The target is a PadR-like family transcriptional regulator from Vulcanisaeta.

Target sequence: MSQKALNRLMIKLTKENLWIYIVKLLMERPMYGYEIAKEIRERFNIDITNVGVYVVLYKMERDGLLETFISNGSKMYRLRPDTIELWLRARDFISSILKQVFNCGVDCGPGKT

Starting nanobody, numbered sequentially rather than by an antibody scheme: QVQLVESGGGSVQAGGSLRLSCAASGSTLSLFTMAWFRQAPGKGREGVAVIGRSTAYADAVKGRFTISQDNAKNTLYLQMNSLKPEDTAMYYCAAVIGRGGFVLNLEEPWYNYWGQGTQVTVSS

Co-folded model of the target and the binder:
Amino acid sequence: MSQKALNRLMIKLTKENLWIYIVKLLMERPMYGYEIAKEIRERFNIDITNVGVYVVLYKMERDGLLETFISNGSKMYRLRPDTIELWLRARDFISSILKQVFNCGVDCGPGKT
Amino acid sequence: QVQLVESGGGSVQAGGSLRLSCAASGSTLSLFTMAWFRQAPGKGREGVAVIGRSTAYADAVKGRFTISQDNAKNTLYLQMNSLKPEDTAMYYCAAVIGRGGFVLNLEEPWYNYWGQGTQVTVSS
Repeated sequence: MSQKALNRLMIKLTKENLWIYIVKLLMERPMYGYEIAKEIRERFNIDITNVGVYVVLYKMERDGLLETFISNGSKMYRLRPDTIELWLRARDFISSILKQVFNCGVDCGPGKT
Repeated sequence: QVQLVESGGGSVQAGGSLRLSCAASGSTLSLFTMAWFRQAPGKGREGVAVIGRSTAYADAVKGRFTISQDNAKNTLYLQMNSLKPEDTAMYYCAAVIGRGGFVLNLEEPWYNYWGQGTQVTVSS
């Protein structure tokens, strides 16, 4: 019973805010949708279907966070110019929660109690 | 928002050299893959050279052109040697976010930041 709240938090911070991880990936280079889905699972250990990733990609394009272009006959994704600033503001918001709630800033981590 | 401004174009005899510069402002070049494109009269815009974690060149310019950048000056360069009349074109600086380990690409749709261009004319 006590783990339901933690599990909800984990889902909210991963699957339900996947855009944070997608922006991180696209800050490295443009990618195909299949590459993004693969990296989400392999790099971040987020258990999400390919369909789930493509739904988020569609919403992100609609919301102006990324744009698409065709390379080798397939759709690729890249960041729009101001998305990095939004992503950094999200980081700052999360950092403030860590400071206010857990009495730590960027120093929170295993072994840093 | 990065803004890109090219310079260093001009007229030169075949066999001569020019160095193009692209000054960037509004962001640091270290966040970007940078490229030079060119457009000859009546032709489409084609990739010439690209720099990210490595470099790549169009076959037509390999061994004659060298792309480089100076991060302290936030400036991209194209050294053009052994120029030929067919190198006559408007030259554009281009950029896209990301310098990760992807294969460097000379295809125009990859780039979403562009300068206004500088003219290079090579007479025979």

All structures and binding outcomes described here are computed predictions, not measurements.

## Mutant 1

The nanobody's CDR3 loop receives Ile97→Val, Gly101→Glu and Val103→Ala. Ile97 rests against target Leu79 and Ile84, Gly101 grazes target Arg29, and Val103 has no stable contact. Together the edits are expected to help, and this mutant replaces the starting design as the reference, the best design so far.

Val97 keeps both partners and adds target Pro81, Ala103 skims target Glu28 and Arg29, and Glu101 has no stable partner. Binder Leu31 and Phe32 join the interface, Arg99 moves its backbone hydrogen bond from target Glu28 to Met27, and binder Trp110 leaves target Ser71. The shorter valine may let the nanobody settle closer to this nonpolar patch, though its share is not isolated.

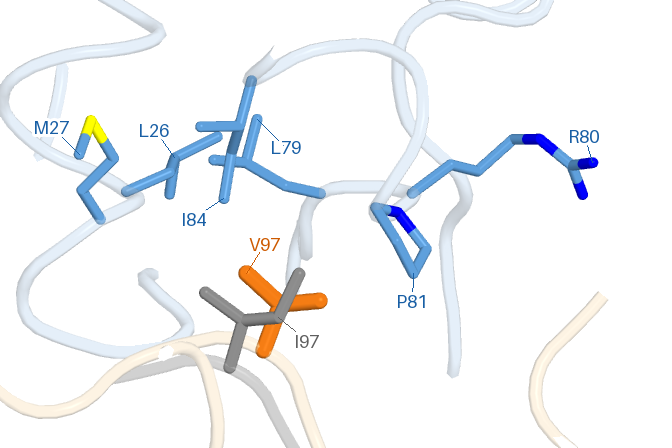
Ile97→Val near target Leu79, Pro81 and Ile84, with the old side chain gray, the new one orange and target residues blue. Dashes in these pictures mark polar contacts in a single prediction; the text goes by what most predictions agree on, which may be fewer bonds.

## Mutant 2

The edits are Gly98→Pro, Gly100→Lys and Asn112→Asp. Gly98 lies loosely along target Leu26 to Arg29, and Gly100 shares a backbone hydrogen bond with target Glu28. Asn112 hydrogen-bonds to target Glu67 and leans on target Arg78. The result is a large predicted loss, and the reference stands.

The model finds no reliable binding position. Replacing the glycines may strain the loop, and aspartate would put a negative charge beside target Glu67.

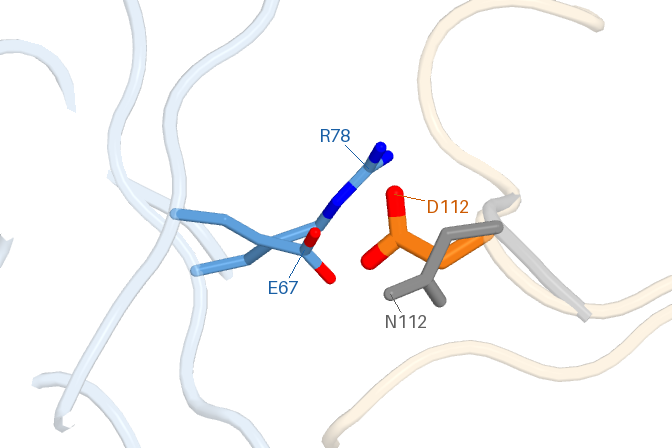
Asn112→Asp, overlaid on the reference pose, with target Glu67 and Arg78.

## Mutant 3

This mutant combines Val96→Asn, Pro109→Met and Asn112→Trp. Val96 lightly touches target Pro30 and Arg78, Pro109 sits on target Phe69 with its backbone bonded to Arg78, and Asn112 bonds to target Glu67. By the model, the mutant is far less likely to bind, and it is dropped.

Its placement is uncertain, so new contacts cannot be read. Tryptophan may be too bulky for the space by target Glu67 and Arg78.

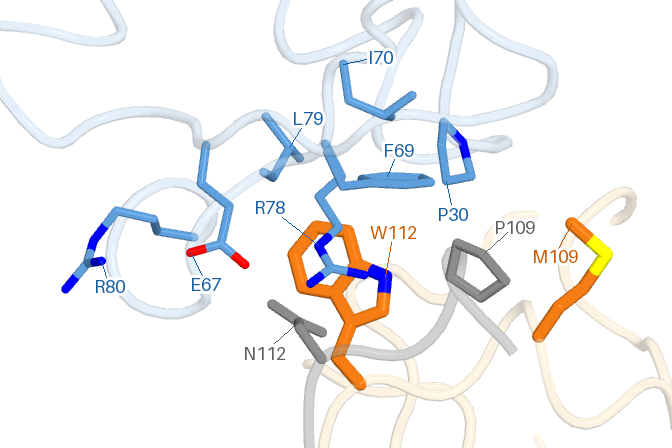
Asn112→Trp and Pro109→Met with target Glu67, Phe69 and Arg78.

## Mutant 4

Val96→Leu accompanies Val97→Asp. Val96 only brushes the target, whereas Val97 covers target Leu79, Pro81 and Ile84. The pair is predicted to be strongly deleterious and is not kept.

No dependable complex emerges. Burying a carboxylate against nonpolar side chains is costly, which makes Asp97 the likelier cause.

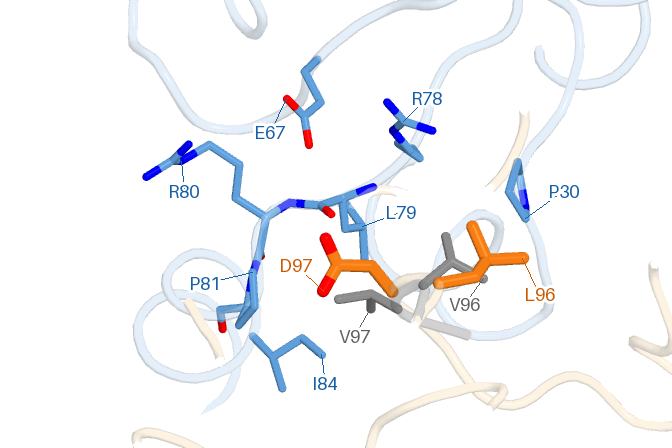
Val97→Asp and Val96→Leu, overlaid on the reference pose, with target Pro30, Leu79, Pro81 and Ile84.

## Mutant 5

Asn112→Asp and Tyr113→Leu replace the residues that meet target Glu67 and Pro81, respectively. These edits are expected to hurt, leaving the reference unchanged.

The binding geometry is unresolved. Aspartate has asparagine's shape but lacks its hydrogen-bond donor and may repel target Glu67, while leucine offers the proline no flat ring.

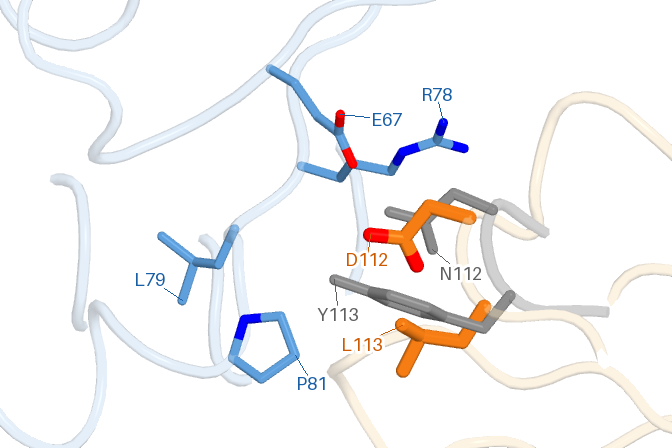
Asn112→Asp and Tyr113→Leu with target Glu67, Arg78 and Pro81.

## Mutant 6

Ser27→Arg in CDR1 joins Tyr111→Ile and Tyr113→Asn. Ser27 and Tyr111 graze target Pro81 and Arg78, respectively, and Tyr113 lies against Pro81. A large predicted loss follows, and none of the edits is retained.

The nanobody is not placed with confidence. Removing two aromatic rings might disturb both the loop's shape and its packing, but the edits cannot be separated.

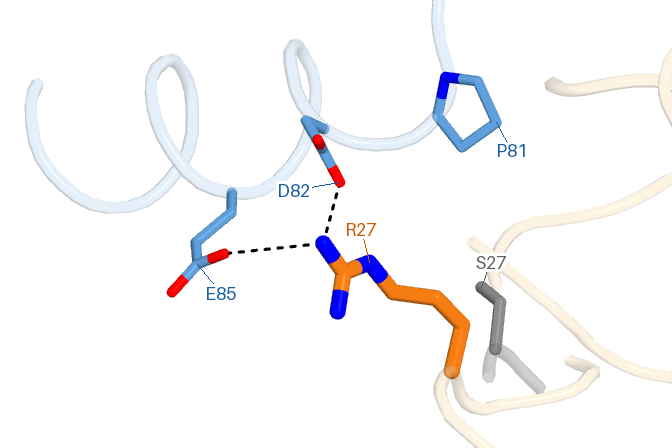
Ser27→Arg with target Pro81, Asp82 and Glu85.

## Mutant 7

Here the edits are Glu107→Arg, Asn112→Glu and Tyr113→Val. Glu107 just reaches target Ser71, while Asn112 and Tyr113 engage target Glu67, Arg78 and Pro81. The model rates binding much less likely, so the reference stays.

There is no trustworthy pose to inspect. As in mutants 2 and 5, an acid at binder position 112 may conflict with target Glu67.

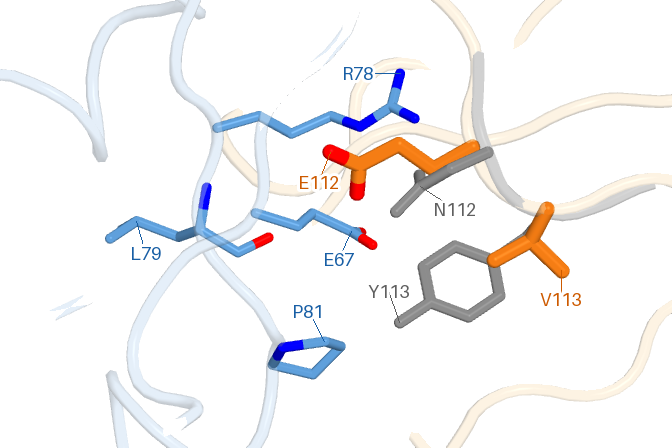
Asn112→Glu and Tyr113→Val, overlaid on the reference pose, with target Glu67, Arg78 and Pro81.

## Mutant 8

Gly100→Glu alone alters a residue that pairs backbone to backbone with target Glu28. The edit is predicted to be deleterious and is set aside.

Glu100 keeps that bond and adds packing against target Glu28 and Arg29. Elsewhere the binder's N-terminus gains contacts, but its Pro109 leaves target Phe69 and its Trp110 leaves target Arg29. Repulsion from target Glu28, or the loss of glycine's flexibility, may outweigh the added contacts.

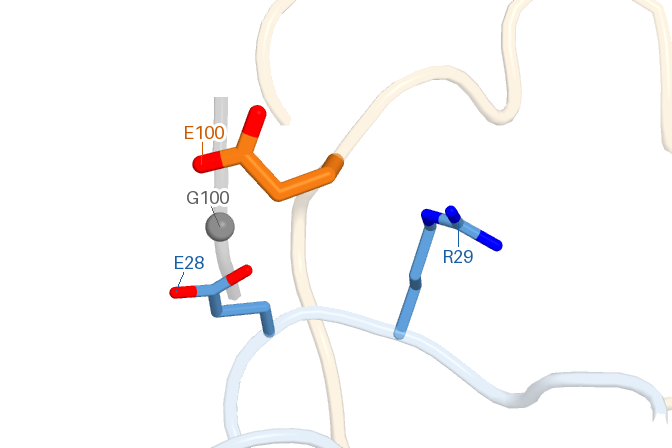
Gly100→Glu with target Glu28 and Arg29.

## Mutant 9

Three neighbors change: Trp110→Tyr, Tyr111→Asn and Asn112→Tyr. Trp110 spans target Arg29, Pro30, Phe69 and Met76, and its backbone bonds to target Arg78. Tyr111 brushes that arginine, and Asn112 bonds to target Glu67. The combination is expected to hurt badly and is discarded.

No convincing arrangement is found. Tyrosine probably covers less of the surface beneath the indole, and the amide at binder position 112 is lost as well.

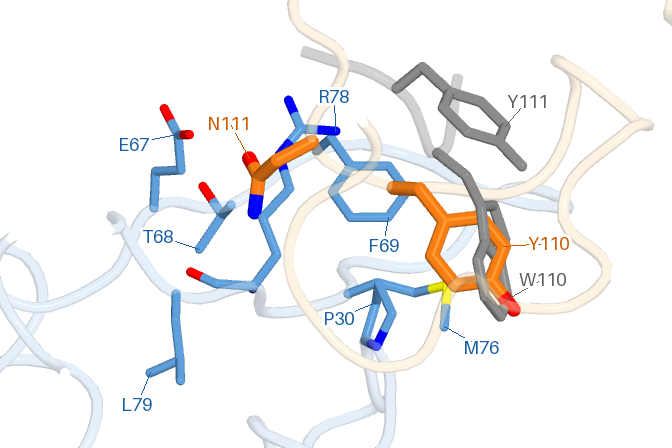
Trp110→Tyr and Tyr111→Asn, overlaid on the reference pose, with target Pro30, Phe69, Met76 and Arg78.

## Mutant 10

The only edit is Pro109→Tyr, at a residue that contacts target Phe69 and bonds through its backbone to target Arg78. The predicted loss is large, and proline stays.

This one edit is enough to leave the pose uncertain. The large ring may not fit beside target Phe69, or it may redirect the loop.

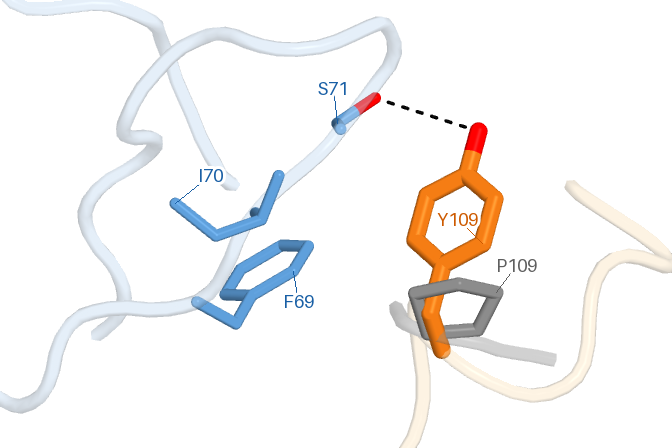
Pro109→Tyr with target Phe69, Ile70 and Ser71.

## Mutant 11

Gly98→Leu, Trp110→Val and Tyr111→Phe are made together. Gly98 and Tyr111 have only glancing contacts, while Trp110 covers the patch around target Pro30, Phe69 and Met76. By the model, this mutant is far less likely to bind than the reference, which is retained.

The complex is poorly defined. Valine is probably too small to stand in for tryptophan, and Leu98 may add crowding.

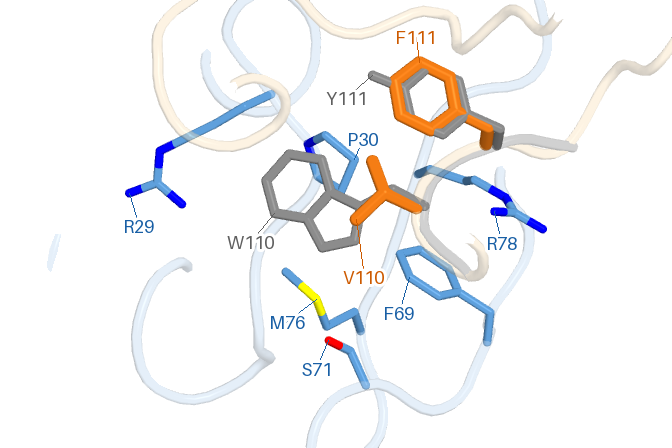
Trp110→Val and Tyr111→Phe, overlaid on the reference pose, with target Pro30, Phe69, Met76 and Arg78.

## Mutant 12

Glu107→Tyr, Asn112→Lys and Tyr113→Leu replace residues that respectively skim target Ser71, bond to target Glu67 and rest on target Pro81. The set is predicted to be strongly deleterious and goes no further.

Again the model cannot settle on a pose. Lysine could pair with target Glu67 but may be repelled by target Arg78, and binder position 113 also loses its ring.

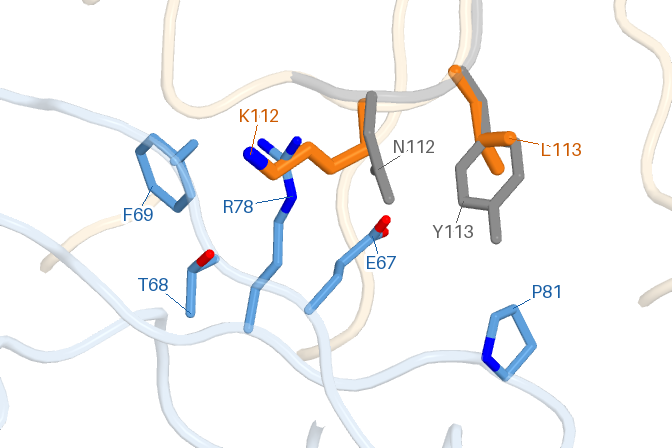
Asn112→Lys and Tyr113→Leu, overlaid on the reference pose, with target Glu67, Arg78 and Pro81.

## Mutant 13

Phe102→Gly removes the side chain of a residue in marginal contact with target Arg29. The edit brings a predicted gain, and the mutant becomes the reference.

Gly102 still grazes target Arg29, which now forms a hydrogen bond with the backbone of binder Glu101. Binder Trp110 loses contact with that arginine, and binder Arg99 loses its bond to target Met27. Glycine may allow a more comfortable turn while shedding a ring that did little at the interface.

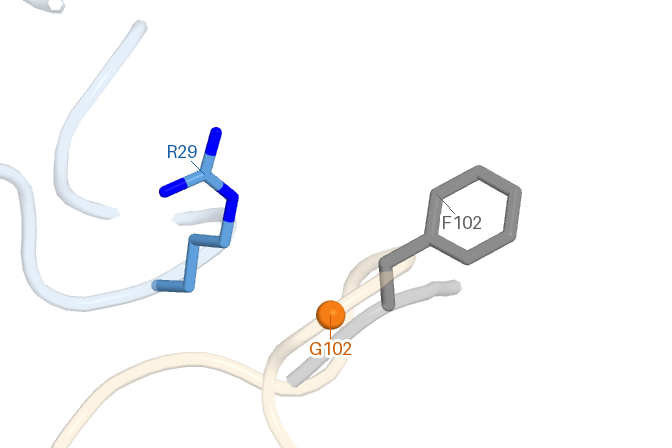
Phe102→Gly with target Arg29.

## Mutant 14

Thr28→Ser in CDR1 is paired with Pro109→Val. Thr28 has no lasting target contact, and the backbone of Pro109 bonds to target Arg78. The pair is predicted to be beneficial, and both edits are carried forward.

Ser28 remains free and Val109 keeps the backbone bond, so the contacts do not explain the gain. Compact valine may fit where the tyrosine of mutant 10 does not.

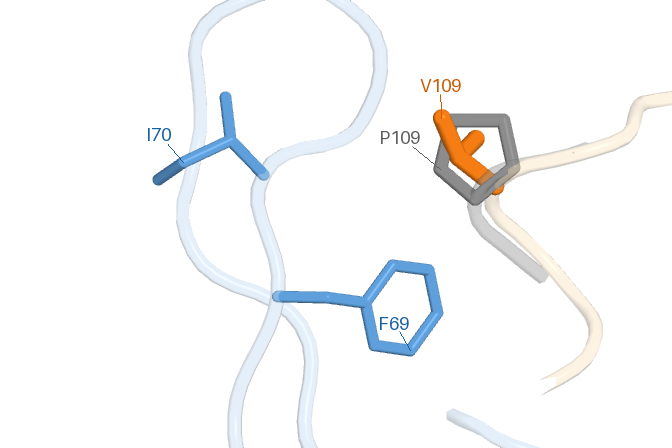
Pro109→Val with target Phe69 and Ile70.

## Mutant 15

The edits are Arg99→Lys and Tyr113→Asn. In the current reference, Arg99 shares a backbone hydrogen bond with target Glu28, and Tyr113 rests on target Pro81. The model makes this mutant less likely to bind, and it is not adopted.

Lys99 lacks that bond and only brushes target Met27 and Glu28, while Asn113 still meets target Pro81. The lost bond or the lost ring may outweigh new contacts with target Asp82 and Ile84.

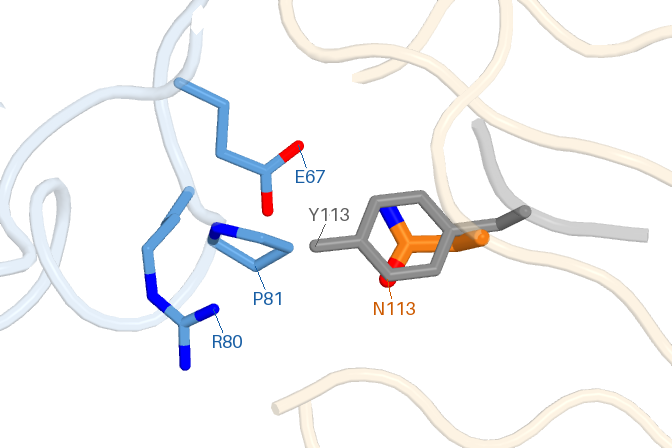
Tyr113→Asn with target Glu67, Arg80 and Pro81.

## Mutant 16

Glu101→Ser changes a residue whose backbone bonds to target Arg29. It is expected to hurt, so glutamate remains.

The backbone of Ser101 bonds to target Glu28 instead. Binder Arg99 switches from target Glu28 to Met27, and binder Val96 leaves target Pro30. The loop appears to shift, perhaps because it loses a charge attraction to target Arg29.

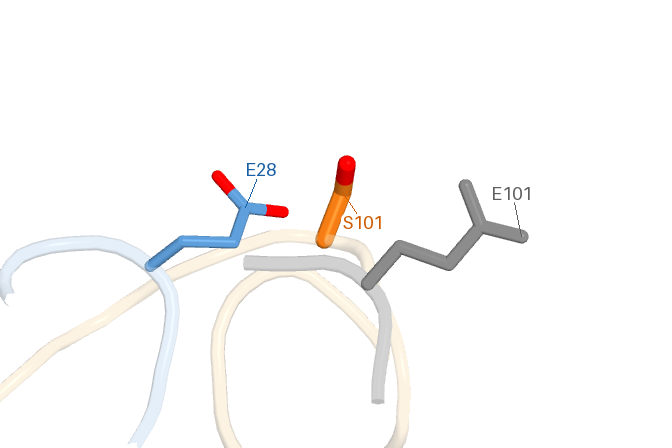
Glu101→Ser with target Glu28.

## Mutant 17

This mutant carries Ser27→Tyr, Gly100→Glu and Asn112→His. Ser27 skims target Pro81, Gly100 pairs with the backbone of target Glu28, and Asn112 engages target Glu67 and Arg78. The outcome is a predicted loss, and the reference holds.

Tyr27 packs along target Pro81, Asp82 and Glu85, hydrogen-bonding to the last two, and His112 bonds to both target Glu67 and Arg78. These added contacts do not account for the loss. Glu100 keeps its backbone bond but is a plausible cause, since it is unfavorable alone in mutant 8.

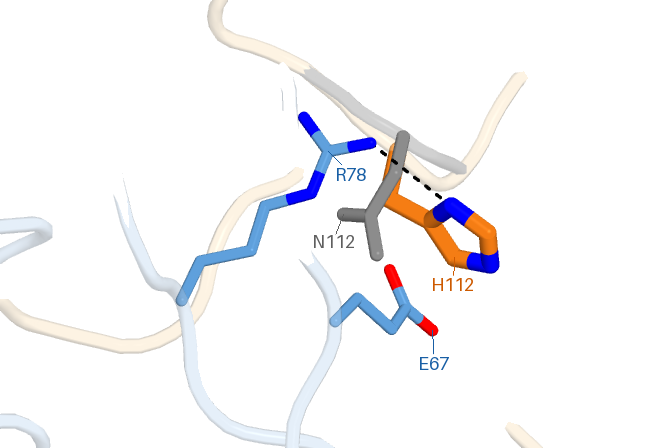
Asn112→His with target Glu67 and Arg78.

## Mutant 18

Trp110→Ser and Asn112→Ser replace the indole lying on target Pro30, Phe69 and Met76 and the amide bonded to target Glu67. Binding becomes far less likely, by the model, and neither edit is kept.

No reliable pose remains. Serine is probably too short to fill the nonpolar patch or to reach the glutamate easily.

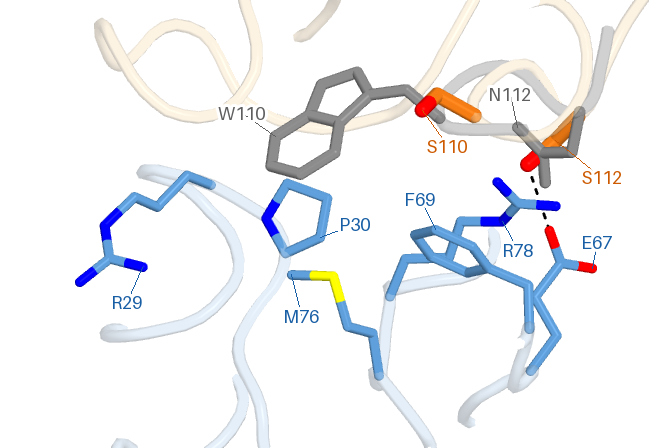
Trp110→Ser and Asn112→Ser with target Pro30, Glu67, Phe69 and Met76.

## Mutant 19

Val96→Leu, Gly98→Ala and Tyr113→Phe are combined. Val96 contacts target Pro30 and Arg78, Gly98 runs loosely past target Leu26 to Arg29, and Tyr113 lies on target Pro81. The edits are expected to help, and all three enter the reference.

Leu96 retains target Pro30, Ala98 presses on target Arg29, and Phe113 stays on target Pro81, now joined by binder Val2. Binder Val97 adds target Arg80 and Ile84, though binder Arg99 loses its bond to target Glu28. Modest nonpolar changes may tighten the fit, but no single edit can be credited. Leu96 is tolerated here, which further implicates Asp97 in mutant 4.

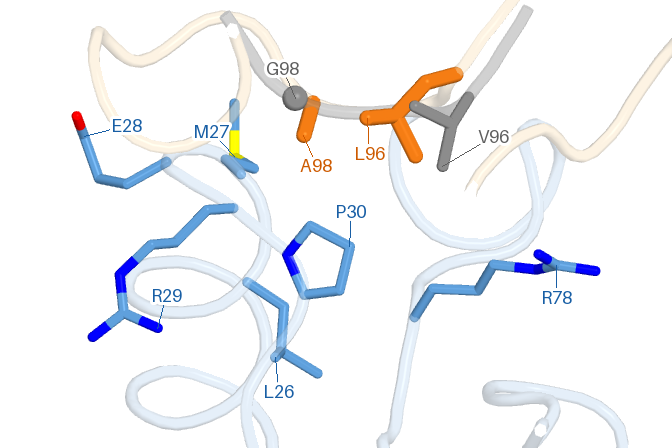
Gly98→Ala and Val96→Leu with target Glu28, Arg29, Pro30 and Arg78.

## Final design

Mutant 19 is the best overall, with a confidently modelled interface and a large predicted gain over the start. It carries Thr28→Ser, Val96→Leu, Ile97→Val, Gly98→Ala, Gly101→Glu, Phe102→Gly, Val103→Ala, Pro109→Val and Tyr113→Phe.

Final sequence: QVQLVESGGGSVQAGGSLRLSCAASGSSLSLFTMAWFRQAPGKGREGVAVIGRSTAYADAVKGRFTISQDNAKNTLYLQMNSLKPEDTAMYYCAALVARGEGALNLEEVWYNFWGQGTQVTVSS

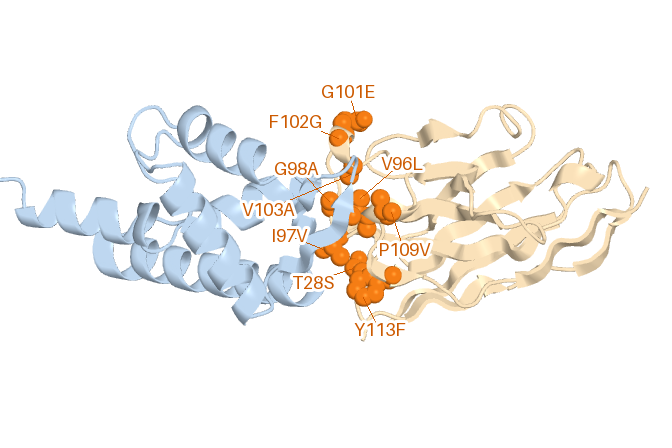
The final complex, with the target pale blue, the binder pale orange and side chains that differ from the start as orange spheres.

## What the predictions favor

The predictions favor an interface carried by CDR3, supplemented in the final model by a salt bridge from CDR2 Arg53 to target Glu28. Two largely nonpolar patches are covered. Binder Trp110 lies on target Pro30, Phe69 and Met76, beside a compact valine or proline at 109. Binder Val97 meets target Leu79, Pro81 and Ile84, with an aromatic ring at 113 also on Pro81. Neutral Asn112 suits the opposite charges of target Glu67 and Arg78. The preferences at binder positions 97, 110, 112 and 113 are inferred from combined edits.

Along target Met27 to Arg29, the favored binder makes backbone hydrogen bonds through Arg99 and Gly100, keeps Glu101, and has small residues at 98, 102 and 103. The predictions argue against acids at binder positions 97, 100 and 112, tyrosine at 109, smaller side chains at 110 and loss of the ring at 113. Extra contacts alone do not ensure a predicted gain.